# Reshaping a nanobody against Gar1

The nanobody in this study covered a patch of strands and loops on Gar1, an H/ACA RNA-protein complex protein from Nitrososphaerota. The surface mixed exposed hydrophobic side chains with arginines, a lysine and a glutamate. All structures and binding outcomes here were computed rather than measured.

Target sequence: MEEVGTVLRRARSGMVIVKLKREPKEGQVLCDSKGRPVGKVVEVFGPVRSPYASLMPKTDRVEGLLGEKVFTRD

Starting nanobody: QVQLQESGGGLVQAGGSLRLSCAASGSNPILYFMDWDRQAPGKQRELVATISLKGNTIYADSVKGRFTISRDNAKNTVYLQMNSLKPEDTAVYYCNAETIDDDDRVTIYWGQGTQVTVSS

Computed backbone of the complex, before any changes:
């Protein structure tokens, strides 16, 4: 598993917004530190120096994940 | 600064259609998300639809299959095609747009709203 970024917030649409350390692939499922799914990457956006990803959530506990790291799965 | 101007609201009979437009103008044109919200009298404002810069869309359940959000990035304009209108769709419809800077600062711009009234 490789660290992708940190959960920043939930958008008004319900999407999970991740501040990126490493750019994931569209459609990639990102997980928490225990390997549990957080969401599926829909879009990478934002400034070049500070990119973000929007994720379709795969968990209903997003509020407990704010500030937490997310990772690629094997 | 970004200014948002809605147009296309009005009075329509149930079962009819309307198309709303919202044009963004000003000095800061990268709008990563553009949304339509609505607020009926005595009710809370609710998200109707959102569209990302790349065209990914999300709809409220109450409008799925009837409303279509779209955007023209060259014109910084978002549209809401509203079909099969019902009296419960009566509301002020608000456009909004979101940008974010290098410091994670989110700025949301709001329009003044356009009235949509659906009669029986």
């Amino acid at each position: 598993m490789e660290e992708v970024g940190t959960v920043l917030r939930r958008a008004r649409s319900g999407m999970v917004i991740v501040k990126l350390k490493r750019e994931p692939k569209e459609g990639q499922v990102l997980c928490d530190s225990k390997g549990r799914p957080v969401g599926k990457v829909v879009e990478v956006f934002g400034p070049v120096r500070s990119p973000y990803a929007s994720l379709m959530p795969k968990t209903d506990r997003v509020e407990g994940l704010l500030g937490e790291k997310v990772f690629t799965r094997d | 600064q970004v200014q948002l101007q809605e147009s296309g609201g009005g009075l329509v009979q149930a079962g009819g259609s309307l198309r709303l437009s919202c044009a963004a103008s000003g000095s800061n044109p990268i709008l990563y998300f553009m949304d339509w919200d609505r607020q009926a009298p005595g009710k809370q404002r609710e998200l109707v639809a959102t569209i990302s810069l790349k065209g990914n869309t999300i709809y409220a359940d109450s409008v799925k299959g009837r409303f279509t959000i779209s955007r023209d990035n060259a014109k910084n304009t978002v549209y809401l095609q509203m079909n099969s209108l019902k009296p419960e769709d009566t509301a002020v419809y608000y456009c909004n747009a979101e940008t974010i800077d290098d410091d994670d600062r989110v700025t949301i711009y709001w329009g003044q709203g356009t009235q949509v009234t659906v009669s029986s």

Numbering runs sequentially along each chain, without an antibody scheme. Each trial changed the baseline, the best nanobody so far, and its substitutions were kept only if the prediction improved.

## Trial 1: D104W

Asp104 in the nanobody's CDR3 formed a salt bridge with target Lys19 and hydrogen bonds with target Ser50 and Tyr52. With D104W, computed binding went down sharply. No reliable pose emerged, probably because tryptophan could not replace a small, charged anchor.

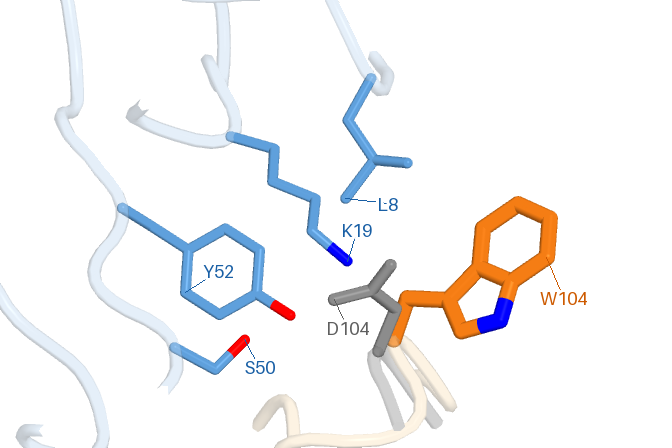
D104W near target Lys19, Ser50 and Tyr52, with the old side chain gray, the new one orange and target residues blue. Throughout, dashed lines are the polar contacts of just the one model drawn; the description keeps to bonds found in a majority of the models.

## Trial 2: I58F and D101E

Ile58 in CDR2 rested against target Met15, while Asp101 in CDR3 grazed target Pro47 and Tyr52. The pair was predicted to be harmless. Phe58 reached target Ser13 as well as Met15, and Glu101 stayed peripheral, but neither was kept.

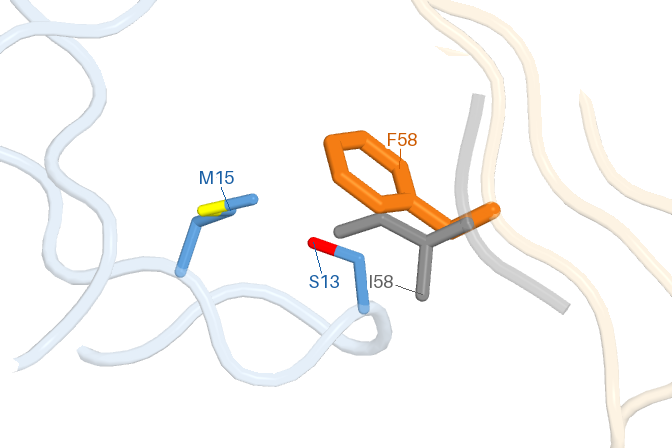
I58F beside target Ser13 and Met15.

## Trial 3: N56Q and D104F

Asn56 in CDR2 touched target Val42 and hydrogen-bonded to Glu43, while Asp104 paired with target Lys19. This variant was predicted to bind far worse and had no dependable pose. Losing the aspartate could have been enough, so the effect of Gln56 remained unclear.

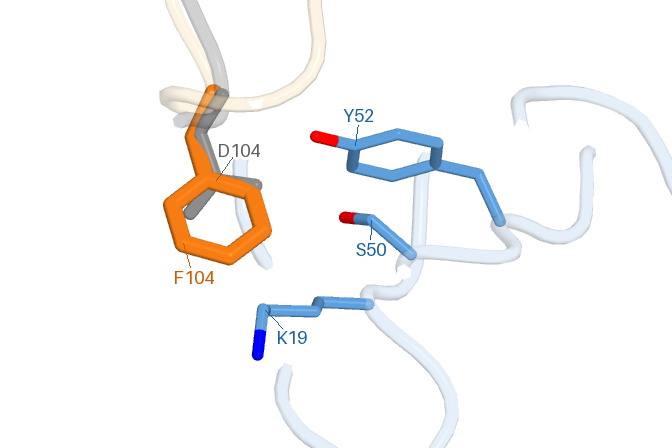
D104F near target Lys19, Ser50 and Tyr52.

## Trial 4: K54Y, D102Q and D104F

Lys54 in CDR2 lay against target Glu43, and in CDR3, Asp102 and Asp104 formed salt bridges with target Arg49 and Lys19, respectively. The predicted effect was strongly negative. The model found no convincing pose, and the missing Asp104 was again a likely culprit.

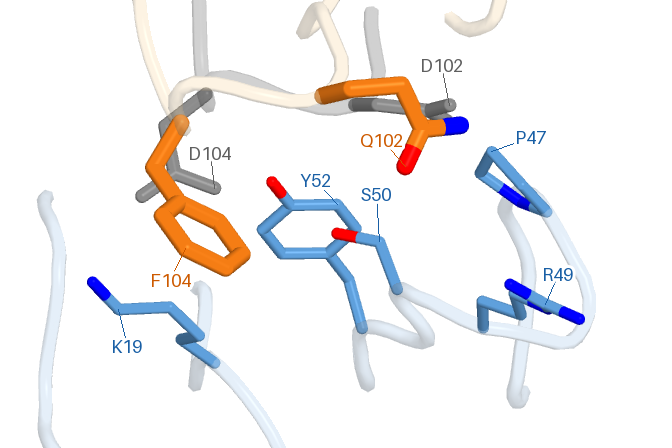
D104F and D102Q near target Lys19, Pro47, Arg49 and Tyr52.

## Trial 5: I58K, D103N and V106T

Ile58 touched target Met15. In CDR3, Asp103 had no lasting contact and Val106 leaned on target Arg9. Computed binding held steady. Lys58 traded Met15 for a hydrogen bond to the backbone of target Ser13, while Asn103 stayed free and Thr106 remained against Arg9.

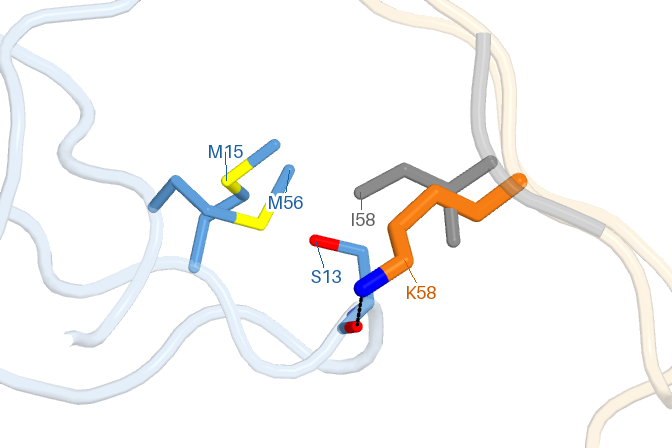
I58K near target Ser13 and Met15.

## Trial 6: V106T

Val106, which lay against target Arg9, became the similarly shaped but polar threonine. The variant came out level in the prediction. Thr106 added a hydrogen bond to Arg9, perhaps offset by losses elsewhere, including the salt bridge from nanobody Asp102 to target Arg49.

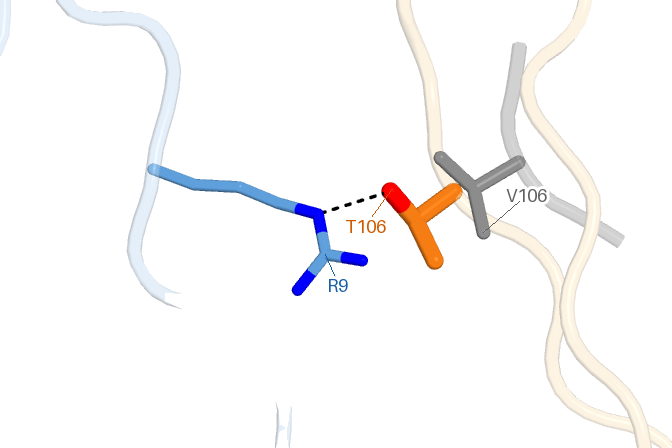
V106T beside target Arg9.

## Trial 7: I58V

I58V shortened the side chain that touched target Met15. It was predicted to be harmless. Val58 contacted target Ser13 instead, suggesting that the Met15 contact mattered little at this position. The starting nanobody remained the baseline.

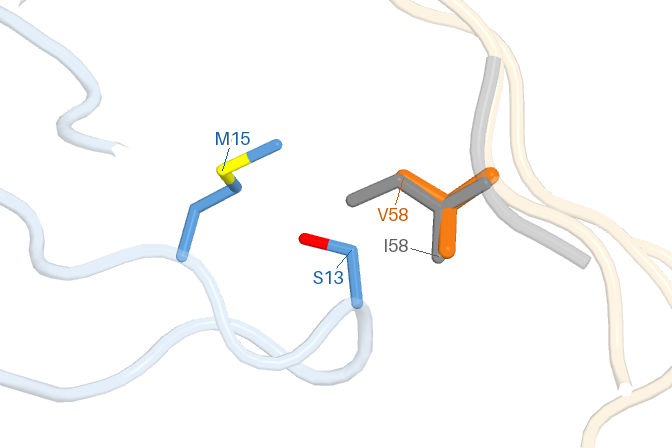
I58V near target Ser13 and Met15.

## Trial 8: Y32F, F33L and D35N

In CDR1, Tyr32 touched target Phe45 and Gly46, Phe33 also met Phe45, and Asp35 formed a salt bridge with target Arg12. Computed binding went up markedly, and this became the baseline.

Phe32 settled against target Ile17 and Phe45, while Leu33 and Asn35 made only glancing contacts. Nanobody Ile30 and Leu53 also gained contact with Phe45. Dropping the tyrosine hydroxyl may have allowed a closer hydrophobic fit, though no substitution was tested alone.

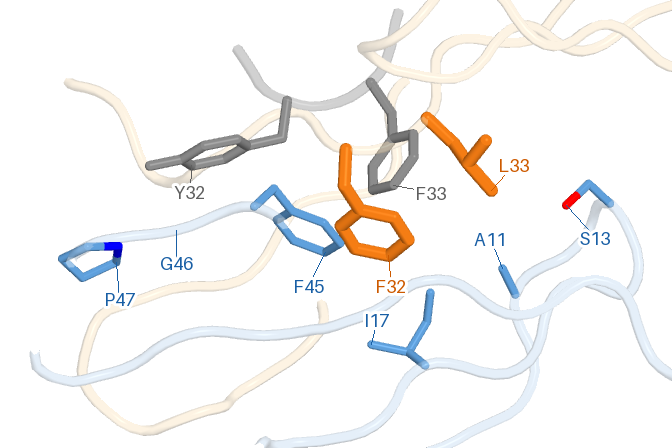
Y32F and F33L near target Ala11, Ser13, Ile17 and Phe45.

## Trial 9: F32L and D101Q

Phe32 sat against target Ile17 and Phe45, and Asp101 just brushed target Tyr52. The variant came out behind in the prediction. Leu32 kept both partners, Gln101 had no stable contact, and nanobody Leu53 lost Phe45. Leucine may have filled the patch less well than a ring, but Gln101 could also have contributed.

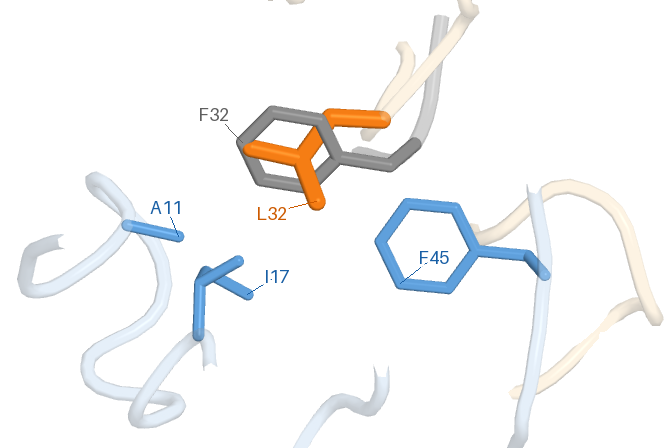
F32L near target Ala11, Ile17 and Phe45.

## Trial 10: L33F

Leu33 only skimmed target Ala11 and Ser13, and L33F restored the original residue. The nanobody was predicted to bind better and became the baseline. Phe33 now lay against target Ala11 and Met15, apparently filling space that leucine had left open. The gain in trial 8 therefore probably came from Y32F, D35N or both.

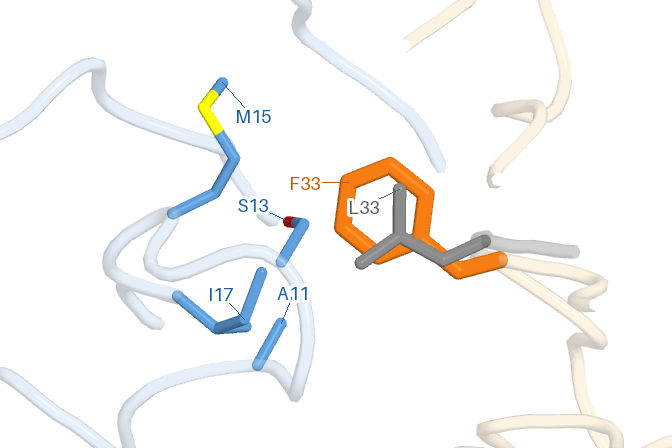
L33F near target Ala11, Ser13, Met15 and Ile17.

## Trial 11: I58L and D104W

Ile58 now grazed target Ser13, while Asp104 touched target Leu8, paired with Lys19 and hydrogen-bonded to Tyr52. The substitutions were predicted to be very harmful. Leu58 behaved much like isoleucine. Trp104 still touched Leu8 and Lys19 but lost the salt bridge and hydrogen bond, the likelier cause given trial 1.

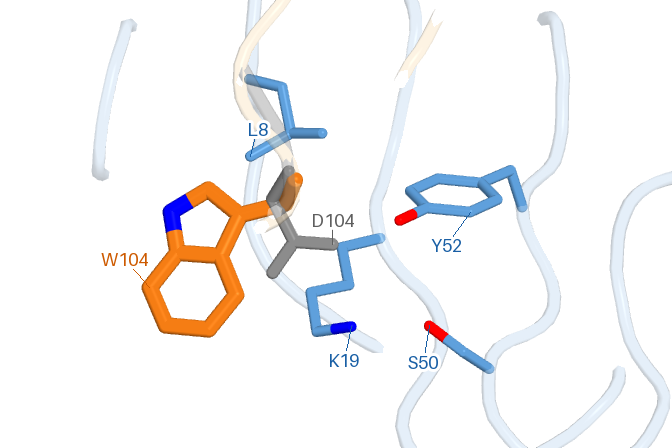
D104W near target Leu8, Lys19, Ser50 and Tyr52.

## Trial 12: I58K and I108D

Ile58 had little contact with target Ser13, and Ile108 in CDR3 rested on target Arg12. The pair came out ahead in the prediction and joined the baseline.

Lys58 hydrogen-bonded to the Ser13 backbone. Asp108 formed a salt bridge with target Arg9, and nanobody Glu98 regained its own bridge to that arginine. Since Lys58 had made the same bond in trial 5 without an overall gain, the added acid was a plausible but unproven explanation.

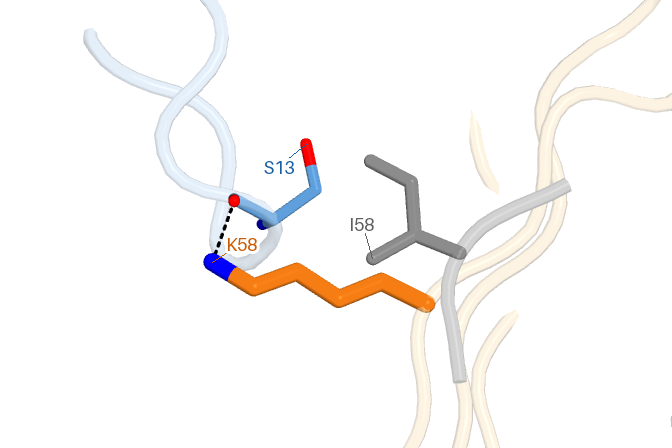
I58K beside target Ser13.

## Trial 13: N35S, L53F and I100L

Asn35 brushed target Arg12. Leu53 in CDR2 touched target Phe45 and made a backbone hydrogen bond with Glu43, and Ile100 in CDR3 met target Tyr52. Computed binding dropped steeply. Ser35 and Leu100 kept similar contacts, but Phe53 lost Phe45 and the hydrogen bond. Its ring may have displaced CDR2, although the three effects could not be separated.

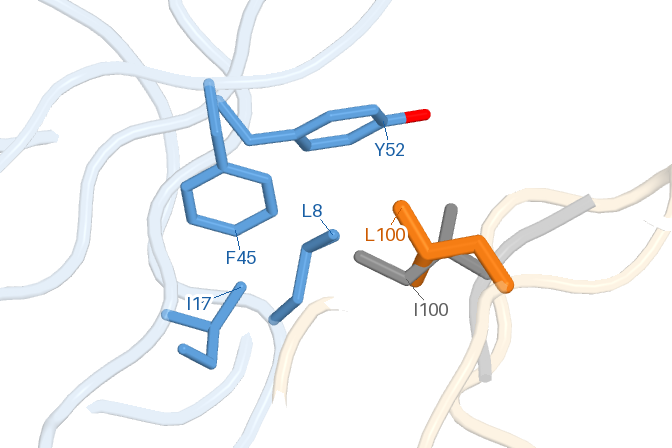
I100L near target Leu8, Ile17, Phe45 and Tyr52.

## Trial 14: F33Y and S52D

Phe33 covered target Ala11, Ser13 and Met15, while Ser52 in CDR2 hydrogen-bonded to target Glu43. The predicted effect was large and negative. Tyr33 kept its partners and added a hydrogen bond to Ser13. Asp52, however, put a negative charge beside Glu43, which also lost its bond to nanobody Asn56. Repulsion probably contributed.

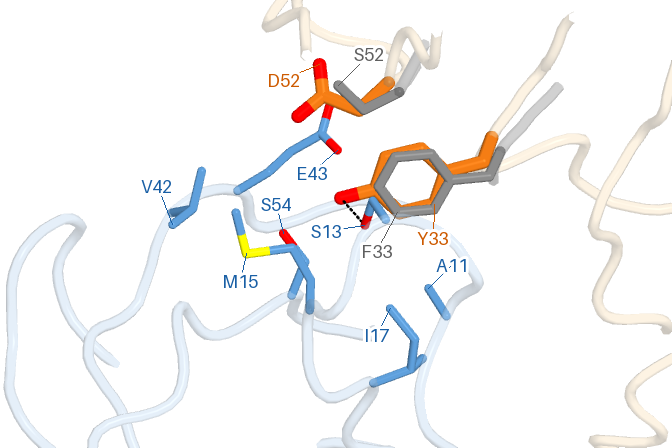
F33Y and S52D near target Ser13, Met15 and Glu43.

## Trial 15: F33K, S52N and K54R

Phe33 spanned target Ala11, Ser13 and Met15, while Ser52 and the backbone of Lys54 bonded to target Glu43. This combination was predicted to bind much worse. Lys33 retained only Ser13, and Asn52 touched Glu43 without a hydrogen bond. A salt bridge from Arg54 to target Glu26 apparently could not make up for those losses.

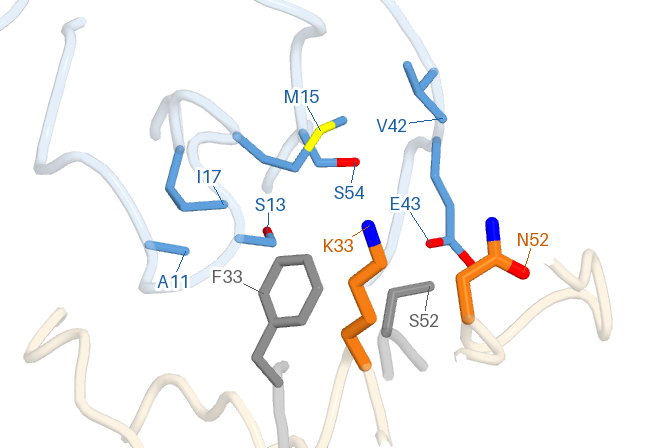
F33K and S52N near target Ala11, Ser13, Met15 and Glu43.

## Trial 16: N28I

Asn28 in CDR1 had no persistent contact with the target. N28I left computed binding essentially unchanged and was not kept. Ile28 made no steady contact either, so its hydrophobic side chain presumably had nothing to cover.

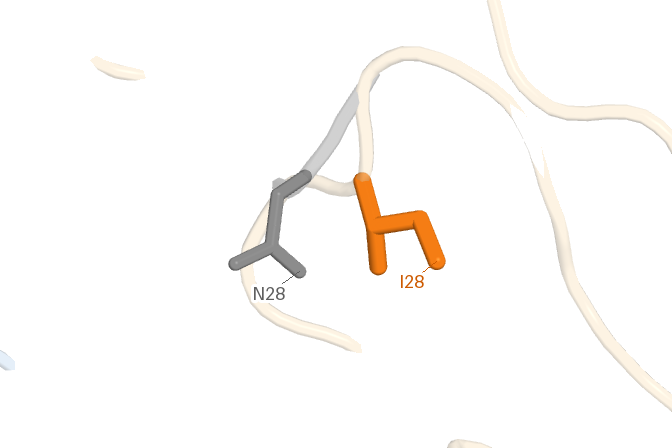
N28I, with no target residue close enough to be drawn.

## Trial 17: S52Y and L53I

Ser52 and the backbone of Leu53 hydrogen-bonded to target Glu43, and Leu53 also touched target Phe45. The variant fell far behind in the prediction. Ile53 preserved both contacts. The new tyrosine pressed against target Met15 and Glu43, and the hydrogen bonds from nanobody positions 52 and 56 disappeared, suggesting crowding.

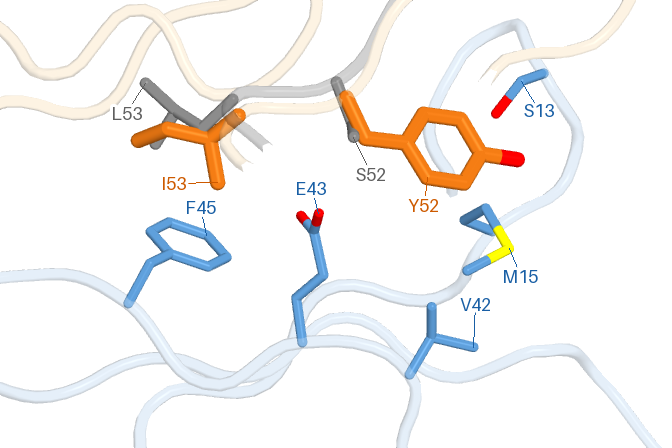
L53I and S52Y near target Met15, Glu43 and Phe45.

## Trial 18: S52K

S52K replaced the serine that hydrogen-bonded to target Glu43. It was predicted to be severely harmful. Despite its complementary charge, Lys52 formed no salt bridge and lay against target Met15 and Val42, while nanobody Leu53 lost its backbone bond to Glu43. Every replacement tried here was larger than serine and lost its hydrogen bond, pointing to a tight polar site.

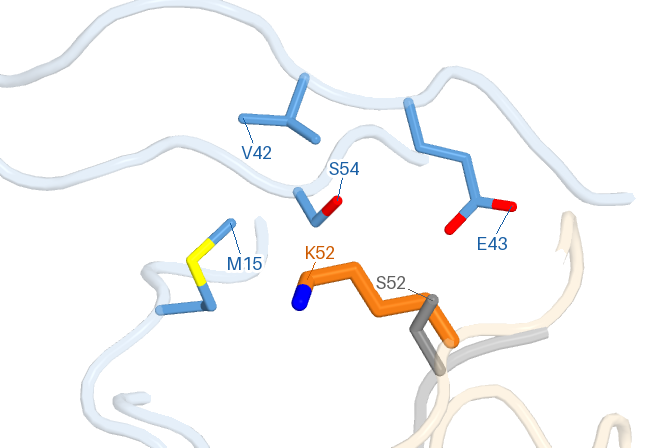
S52K near target Met15, Val42 and Glu43.

## What this Gar1 surface wants

The best design came from trial 12 and carried Y32F, D35N, I58K and I108D. It had a confidently modelled interface and was predicted to bind far better than the start.

Final nanobody: QVQLQESGGGLVQAGGSLRLSCAASGSNPILFFMNWDRQAPGKQRELVATISLKGNTKYADSVKGRFTISRDNAKNTVYLQMNSLKPEDTAVYYCNAETIDDDDRVTDYWGQGTQVTVSS

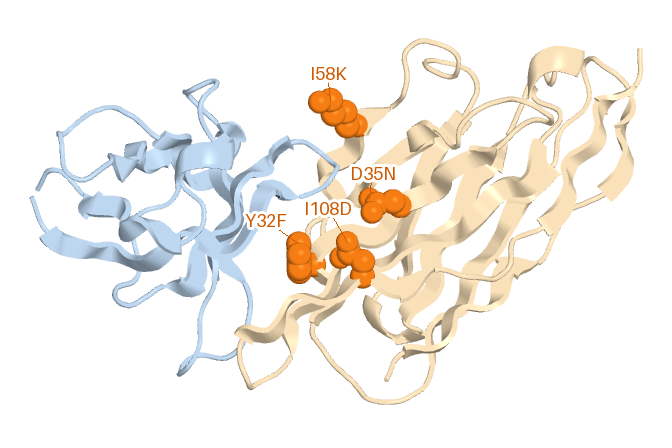
The final complex, with the target pale blue, the nanobody pale orange and side chains that differ from the start as orange spheres.

The predictions favored hydrophobic cover for the target's nonpolar patch. Nanobody Phe32 met Ile17 and Phe45, Phe33 covered Ala11 and Met15, and Ile30, Leu53 and Ile100 extended the cover over target Phe45 and Tyr52.

They also favored acids facing the target's basic residues: nanobody Asp104 at Lys19, Glu98 and Asp108 at Arg9, and framework Asp37 at Arg12. Target Glu43 was best served by a small hydrogen-bonding serine at nanobody position 52, supported by Asn56 and the CDR2 backbone.

Nanobody positions 28, 58 and 106 appeared more forgiving. The changes to avoid, according to the predictions, were aromatic replacements for Asp104, larger or charged residues in place of Ser52, and shrinking Phe33 to leucine.